Interviewer: The target is a DUF2948 domain-containing protein from Alphaproteobacteria.

Target sequence: MKSNNVIKKKSNEENDYNFKRLKLKFLEKNDLKIFSSLCQDGIFSINEMIFDHNEKSFIATFSRFCWEFVDKGIKENKYFRVVSGIRVYNVKNIKYENLKNIDSSKFINLLSVDINKNNLILNFSSDITIKLLIGKIKIFLDDLDMPWPTGKKPFHK

Starting binder: ERERLAPEASLEEMLASFLESEGLEPPDLDDPEGLVTRAAGFAFLVGMFFPDSPRREEAEEGFRESVEAARAKGASDEEITRRLAALAERFARR

Predicted structure:
């Protein structure tokens, strides 16, 4: 990014948001609604979806909409996104629908996460689904950078 | 061993796909406005890679080169900054 970006005198309002990077673990079925809600409308790169054979884990990066700040953001007309990563452990098998027929350069939005028995189902836009056959539920969600605001004047000298 | 679920796409292909998804025309590289649009697209792509990924560094370089090209074609720093901010705001509302 441009190194000369200057942030204006509204920095006090940013402090009111108490920006903390999420580092969350989801270890049981009851946690999955929260995981799904936090990741909803996240923008994923198909190209950055990876399976780690040594760890038996599915890994992806995405632009996460910061839903945890939305109520305060509405009042101030400020919304945030952050680059985040998910890692799903204990993956025994991966199946997907419609992924092979889509250009891997494309970006897709996560709509919801469901579980059916031991299948963790990631439902994306464009009718793409990724089904992860898992053992025990173990999912990490980590924000990898600081959130960025919208409507901010980022490139002032 | 890590395996991509899909074939690797070039950074240029990812840029083109993103701009298309935003309803933007392919940037005209002879036009400073198009070069700033290209820079904004690379800025978005920087955030799609893990911080230690070589692809993130490539996107950062694409951003810098596009801004410098816009300056070389006569865009002022104020014009570049204003358009980058507007595009960043647009992209964040997805």
């Amino acid at each position: 990014m441009k190194s000369n970006n200057v942030i204006k005198k509204k920095s006090n309002e940013e402090n009111d948001y108490n920006f903390k990077r999420l580092k969350l673990k989801f270890l049981e079925k009851n946690d999955l609604k929260i995981f799904s809600s936090l990741c909803q409308d996240g923008i994923f790169s198909i190209n950055e979806m990876i399976f780690d054979h040594n760890e038996k884990s599915f890994i992806a990066t995405f632009s996460r909409f910061c839903w945890e700040f939305v109520d305060k953001g509405i009042k101030e007309n400020k919304y945030f996104r952050v680059v985040s990563g998910i890692r799903v452990y204990n993956v025994k098998n991966i199946k997907y629908e419609n992924l092979k027929n889509i250009d891997s350069s494309k970006f897709i939005n996560l709509l919801s996460v469901d579980i059916n028995k031991n299948n963790l189902i990631l439902n994306f836009s464009s009718d793409i689904t990724i089904k992860l056959l898992i053992g025990k539920i173990k999912i990490f969600l980590d924000d990898l950078d600081m959130p960025w605001p919208t409507g901010k004047k980022p490139f002032h000298k | 061993e890590r395996e991509r679920l899909a074939p690797e796409a070039s950074l240029e292909e990812m840029l083109a796909s993103f701009l298309e998804s935003e309803g933007l025309e392919p940037p005209d590289l002879d036009d400073p406005e198009g070069l700033v649009t290209r820079a904004a697209g690379f800025a978005f792509l920087v955030g799609m890679f893990f911080p230690d990924s070589p692809r993130r560094e490539e996107a950062e370089e694409g951003f810098r080169e596009s801004v410098e090209a816009a300056r070389a074609k006569g865009a002022s720093d104020e014009e570049i900054t204003r358009r980058l901010a507007a595009l960043a705001e647009r992209f964040a509302r997805r």

Designer: Every structure and binding effect discussed here is predicted by computation, not measured.

Interviewer: The first trial makes two mutations in the binder, Glu1Asn and Met14Ser. What do the original residues touch?

Designer: Glu1 hydrogen-bonds through its backbone to the target's His53 and Asn54, while Met14 rests against the target's Asn47, Ser105 and Phe107. The pair is predicted to weaken binding greatly, leaving no reliable bound arrangement. Serine may be too short to fill methionine's place, though the two effects cannot be separated.

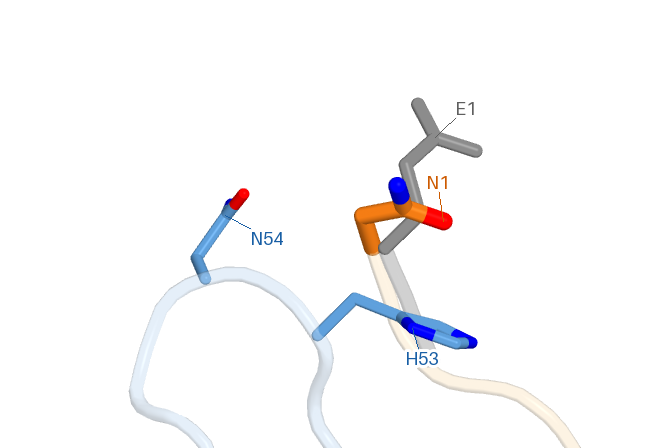
Glu1Asn near the target's His53 and Asn54, with the old side chain gray, the new one orange and target residues blue. The close-ups each come from a single predicted structure, whose polar contacts are dashed; the description keeps to bonds found in a majority of the models.

Interviewer: What about Leu5Glu, in a binder loop?

Designer: Leu5 pairs its backbone with the target's Met49 and nestles among Met49, Ile50, Phe51 and Phe58. Glutamate is predicted to be severely damaging, and no convincing complex forms. Burying a charge among these hydrophobic side chains is probably costly.

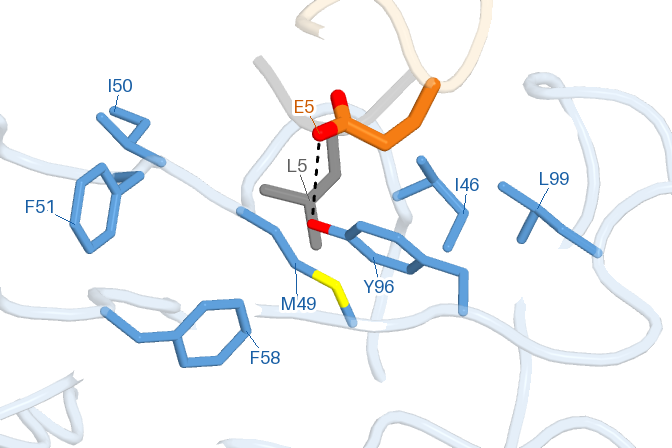
Leu5Glu with target residues including Met49, Ile50, Phe51 and Phe58.

Interviewer: And Glu1Pro?

Designer: This replaces the residue bonded to the target's His53 and Asn54, and predicted binding hardly changes. Proline keeps the backbone bond to His53 and leans against it, while the Asn54 bond and one from binder Ser17 to target Ser105 disappear. The glutamate side chain seems dispensable, but the starting design remains the running best.

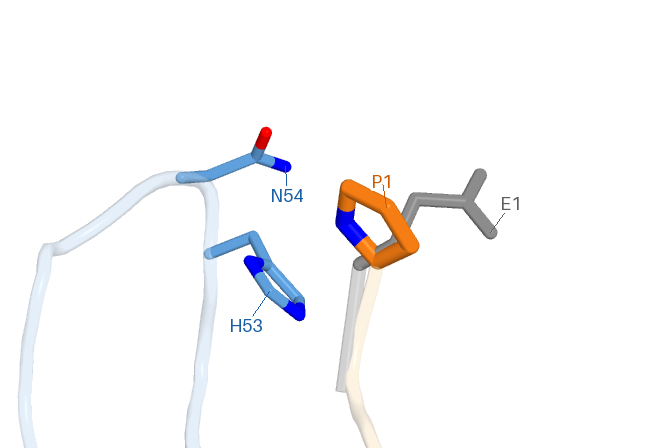
Glu1Pro beside the target's His53 and Asn54.

Interviewer: How do Pro7Val and Ala9Phe fare together?

Designer: In this binder loop, Pro7's backbone hydrogen-bonds to the target's Asn47 and Ser104, and Ala9 touches Ser105. The mutations are predicted to weaken binding sharply, and the binder's placement becomes uncertain. Losing proline's rigidity could disturb the loop, or phenylalanine could crowd it.

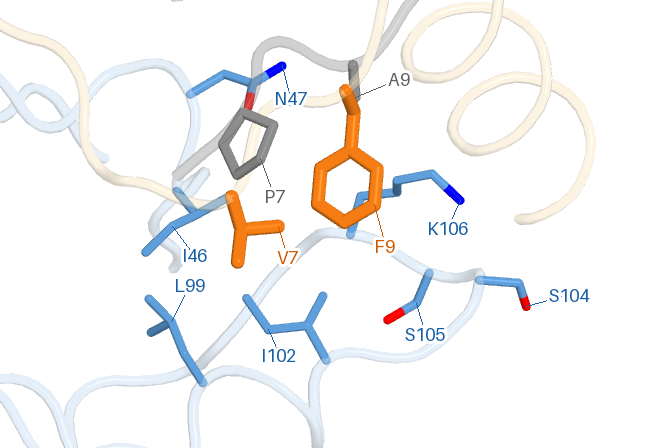
Pro7Val and Ala9Phe with target residues including Asn47, Ser104 and Ser105.

Interviewer: What happens with Leu5Met?

Designer: Leu5 sits in the hydrophobic patch around the target's Met49 and Phe58. Methionine is predicted to weaken binding, less severely than glutamate, but again without a dependable pose. I infer that shape matters alongside hydrophobicity, with branched leucine fitting better than a flexible, unbranched chain.

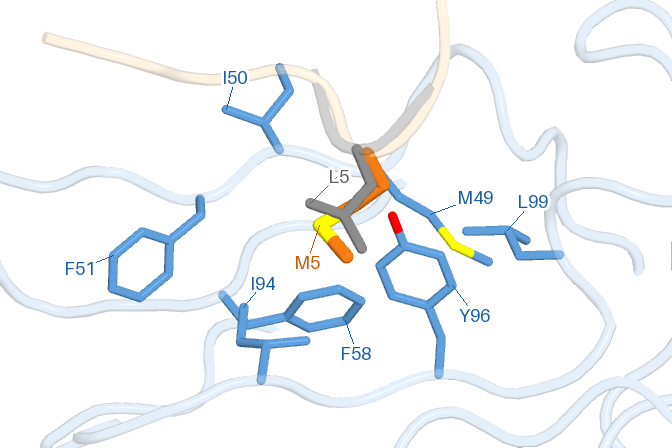
Leu5Met with target residues including Met49, Ile50, Phe58 and Tyr96.

Interviewer: And Met14Glu, in the binder's first helix?

Designer: Met14 covers the target's Asn47, Ser105 and Phe107. The prediction is a heavy loss of binding, with no credible docked structure. Taken with the serine variant, this suggests that the spot beside Phe107 needs a sizeable nonpolar side chain.

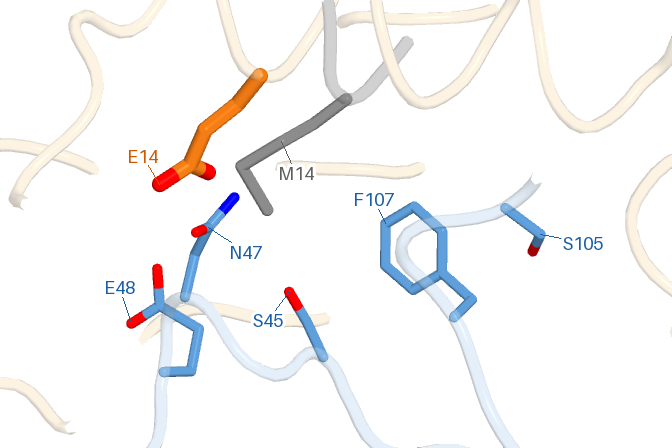
Met14Glu with target residues including Asn47, Ser105 and Phe107.

Interviewer: Next come Met48Ser and Arg55Leu.

Designer: Met48 contacts the target's Ile43, Phe44, Phe62 and Phe107, and its backbone bonds to Thr61. Arg55 hydrogen-bonds to the target's Asn47 and forms a salt bridge with Glu48. The pair is predicted to be tolerated, with no gain, and is not kept. Ser48 retains only the Thr61 and Phe107 contacts, and Leu55 just grazes Asn47 and Glu48. Small shifts elsewhere may compensate, but the contacts don't really explain this tolerance.

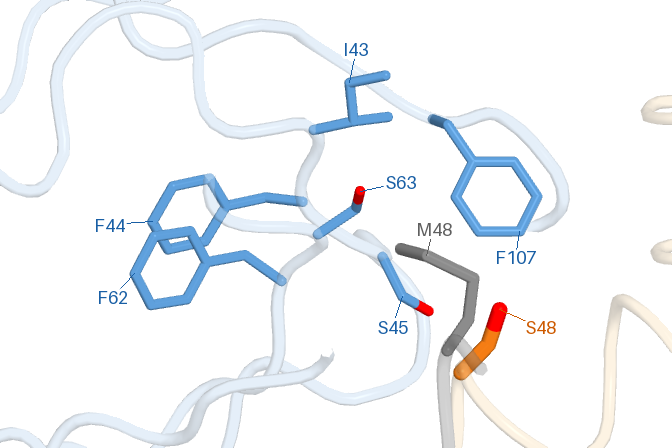
Met48Ser with target residues including Ile43, Phe44, Phe62 and Phe107.

Interviewer: What of Glu3Lys with Glu89Arg?

Designer: Glu3, in the binder's strand, pairs its backbone with the target's Phe51 and hydrogen-bonds to His53. Glu89 has no lasting target contact. Reversing both charges is predicted to be damaging, and no trustworthy pose emerges. Lysine may suit His53 less well, though either mutation could be responsible.

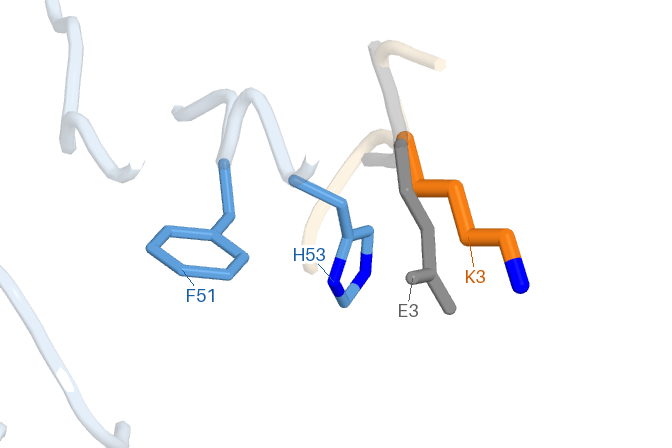
Glu3Lys beside the target's Phe51 and His53.

Interviewer: And Ala6Leu?

Designer: Ala6, in a binder loop, only brushes the target's Ile46 and Ser104. Leucine is predicted to strengthen binding, so this becomes the running best. It settles against both residues, probably filling space beside hydrophobic Ile46 that alanine leaves empty. The binder's Ala9 also gains backbone bonds to the target's Asn47 and Ser104, while Pro7 and Arg55 lose their bonds to Asn47.

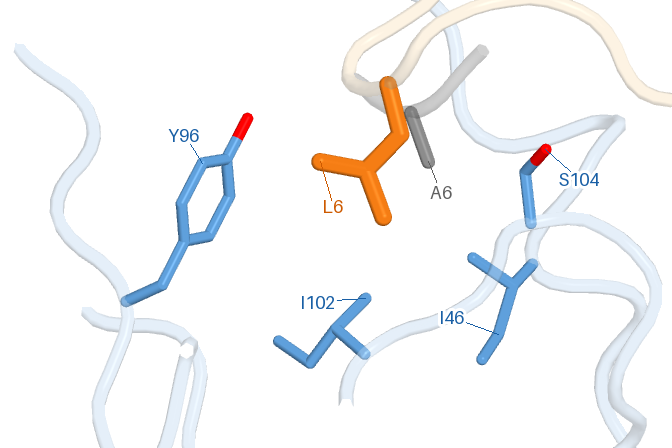
Ala6Leu with the target's Ile46, Tyr96, Ile102 and Ser104.

Interviewer: What does Arg90Ala do on that background?

Designer: Arg90, in the binder's fourth helix, makes no consistent contact with the target. The mutation is predicted to be neutral and is set aside. Alanine makes no steady contact either, which may explain the indifference, although binder Leu5 loses a contact with target Ile94.

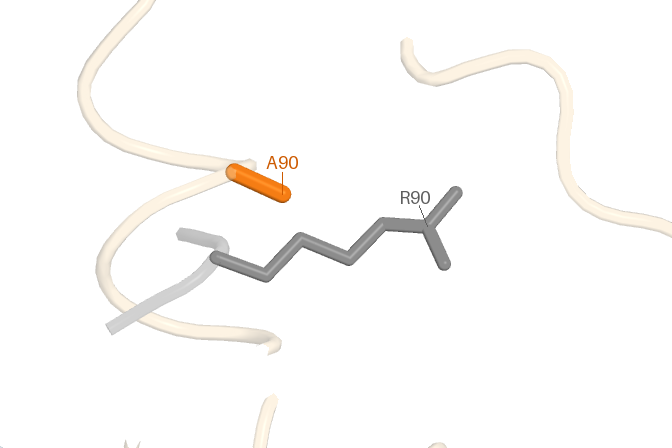
Arg90Ala, with no target residue near enough to draw.

Interviewer: How about Arg56Lys with Arg93Tyr?

Designer: In the running best, Arg56 has no stable target partner, and Arg93 skims the target's Thr150 and Lys152. Predicted binding stays about level, so neither is adopted. Lys56 also lacks a partner, Tyr93 lies against Lys152, and binder Ala9 loses its bond to target Ser104. These small changes may offset each other.

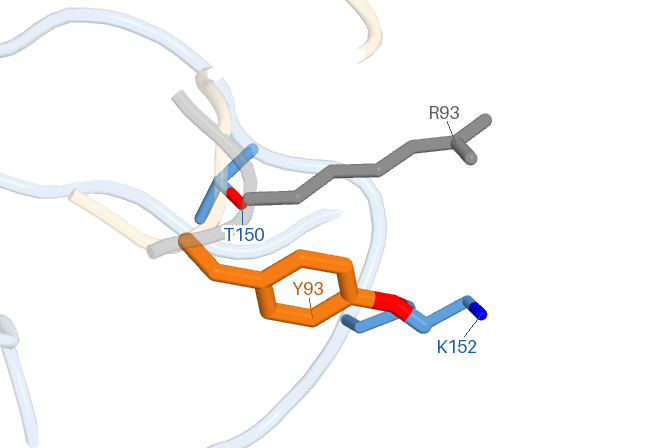
Arg93Tyr beside the target's Thr150 and Lys152.

Interviewer: And Val67Thr together with Arg90Ala?

Designer: Val67, in the binder's third helix, has no persistent target contact, and neither does Arg90. The combination is predicted to be advantageous, and both join Leu6 in the running best. Neither new residue engages the target steadily, though binder Glu1 regains its backbone bond to target Asn54. Since Arg90Ala alone made little difference, threonine or the combination seems responsible, by a route the contacts leave unclear.

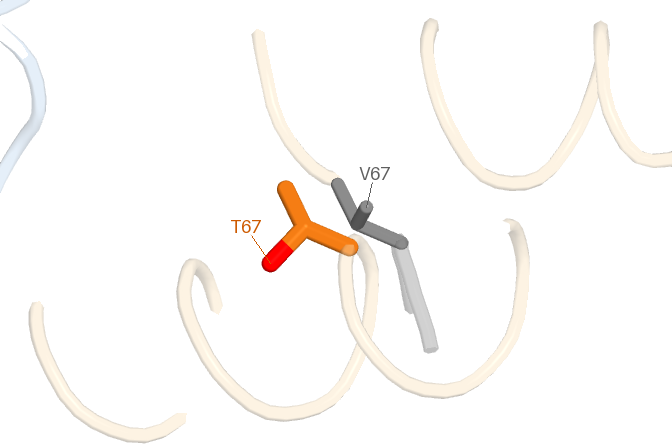
Val67Thr, with no target residue near enough to draw.

Interviewer: What comes of Phe50Arg with Arg93Tyr?

Designer: Both are in binder loops. Phe50 lies on the target's Ile59 and Thr61, and Arg93 scarcely reaches Lys152. The pair is predicted to strengthen binding greatly and is carried into the running best. Arg50 rests on the target's Leu144, while Tyr93 meets Ile43 and hydrogen-bonds to Asn109. The binder also gains contacts with the target's Asp103, Asp145 and Lys152, and loses those from Met48 to Thr61 and Ala92 to Thr150. This suggests a resettled interface, perhaps helped by arginine's charge in the neighborhood of acidic Asp145, but neither mutation is isolated.

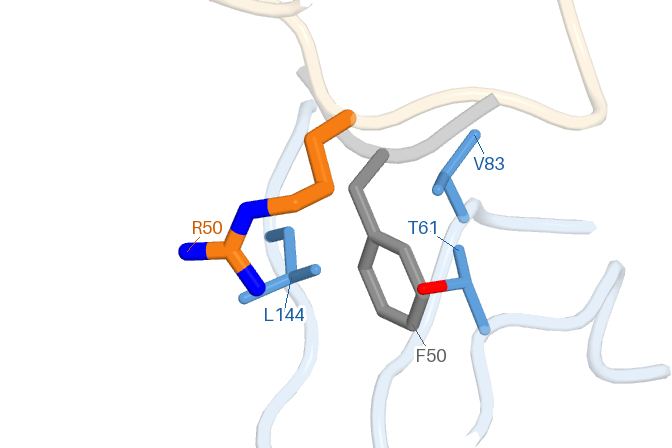
Phe50Arg with the target's Thr61, Val83 and Leu144, the old binder overlaid on the new pose.

Interviewer: Then Arg4Asn and Phe44Tyr?

Designer: The binder's Arg4 hydrogen-bonds to the backbone of target Asn47 and forms a salt bridge with Glu48. Its Phe44, in the second helix, presses on the target's Ile43 and Phe107. A large drop in binding is predicted. Asn4 loses both polar links, and Tyr44 keeps only Phe107. The missing charge pair, a hydroxyl in a nonpolar site, or both could account for it.

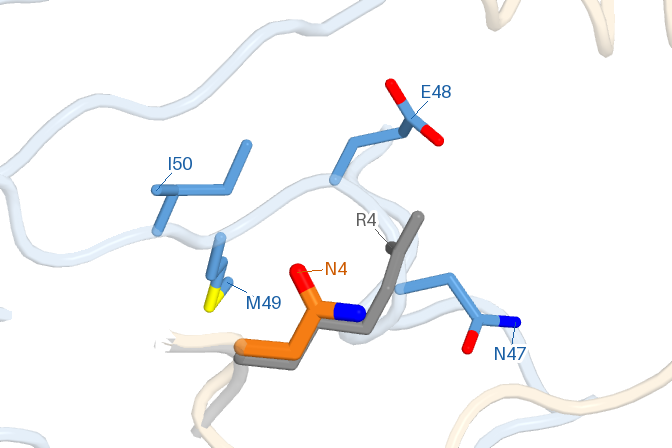
Arg4Asn with the target's Asn47, Glu48, Met49 and Ile50.

Interviewer: And Phe44Lys?

Designer: This removes the binder's ring from the target's Ile43 and Phe107. It is predicted to be highly damaging, with no well-defined complex. Lysine probably loses the flat hydrophobic contact while bringing a charge into a poorly suited site.

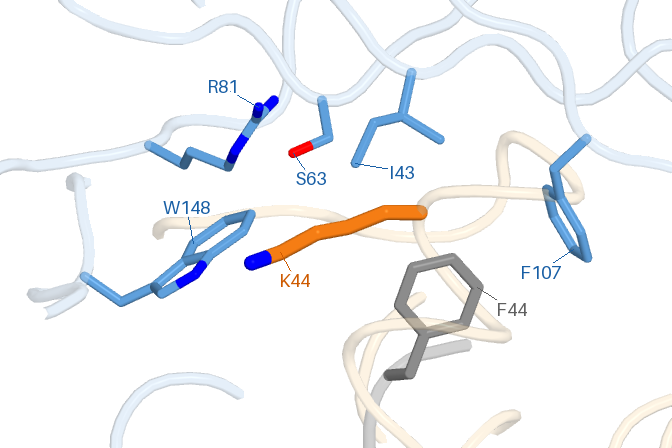
Phe44Lys overlaid on the earlier pose, with target residues including Ile43, Arg81 and Phe107.

Interviewer: What about Glu1Asp with Tyr93Arg?

Designer: Glu1 has its backbone bonds to the target's His53 and Asn54, and Tyr93 contacts Ile43 and Asn109. These mutations are predicted to be tolerated without improving on the running best, which stands. Asp1 keeps the His53 bond but sits near the like-charged target Asp52. Arg93 preserves tyrosine's contacts and adds packing and a hydrogen bond with the target's Phe107. Tyrosine thus seems replaceable, which points indirectly to Phe50Arg as the main source of the earlier gain.

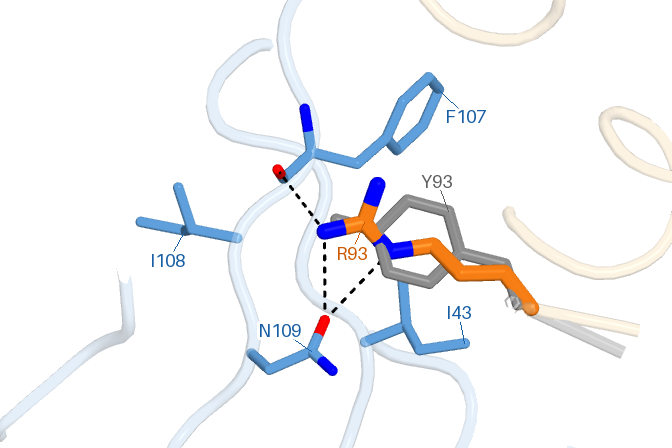
Tyr93Arg with the target's Ile43, Phe107, Ile108 and Asn109.

Interviewer: And Phe44His?

Designer: Again the binder residue against the target's Ile43 and Phe107 is replaced. Histidine is predicted to weaken binding drastically, and the pose cannot be trusted. A ring alone seems insufficient: histidine, lysine and tyrosine all add polarity where phenylalanine has none.

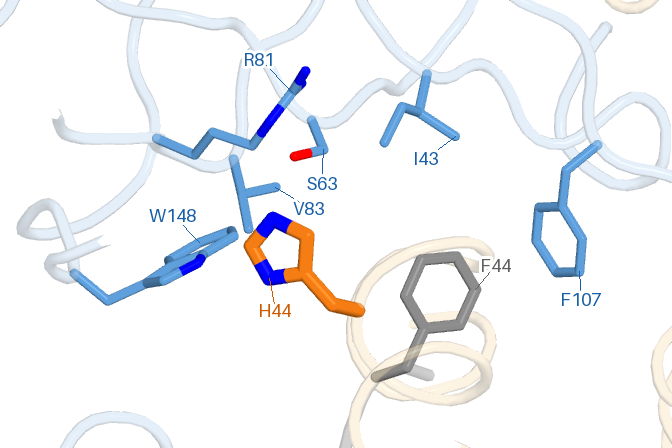
Phe44His overlaid on the earlier pose, with target residues including Ile43, Phe107 and Trp148.

Interviewer: Which design is best overall?

Designer: The one carrying Ala6Leu, Phe50Arg, Val67Thr, Arg90Ala and Arg93Tyr. It is predicted to bind far better than the start, with a confidently modelled interface.

Final binder: ERERLLPEASLEEMLASFLESEGLEPPDLDDPEGLVTRAAGFAFLVGMFRPDSPRREEAEEGFRESTEAARAKGASDEEITRRLAALAEAFAYR

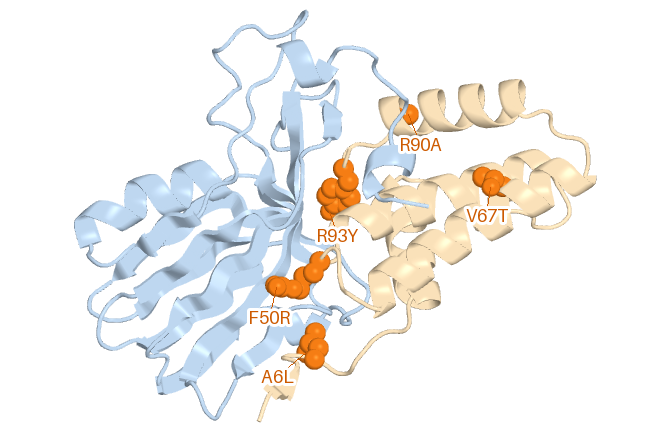
The final complex, with the target pale blue, the binder pale orange and side chains that differ from the start as orange spheres.

Interviewer: So what does this target want from a binder?

Designer: The predictions favor an opening segment whose backbone pairs with the target's Met49, Phe51 and His53, followed by two leucines: Leu5 against the target's Met49, Ile50 and Phe58, and Leu6 against Ile46. They also favor nonpolar cover for the target's Phe107, notably from binder Met14 and Phe44. Binder Arg50 beside target Leu144 belongs to the most favorable combination, and position 93 accepts tyrosine or arginine, each able to reach the target's Ile43 and Asn109. Thr67 and Ala90 are favored together, for unclear reasons, while positions 1, 48 and 55 appear more forgiving.

The predictions argue against charged or polar side chains at binder positions 5, 14 and 44, and even methionine at 5. On evidence from paired mutations only, they also favor keeping the binder's Glu3 for target His53, Arg4 for target Glu48, and the compact Pro7 and Ala9 beside target Ser104 and Ser105.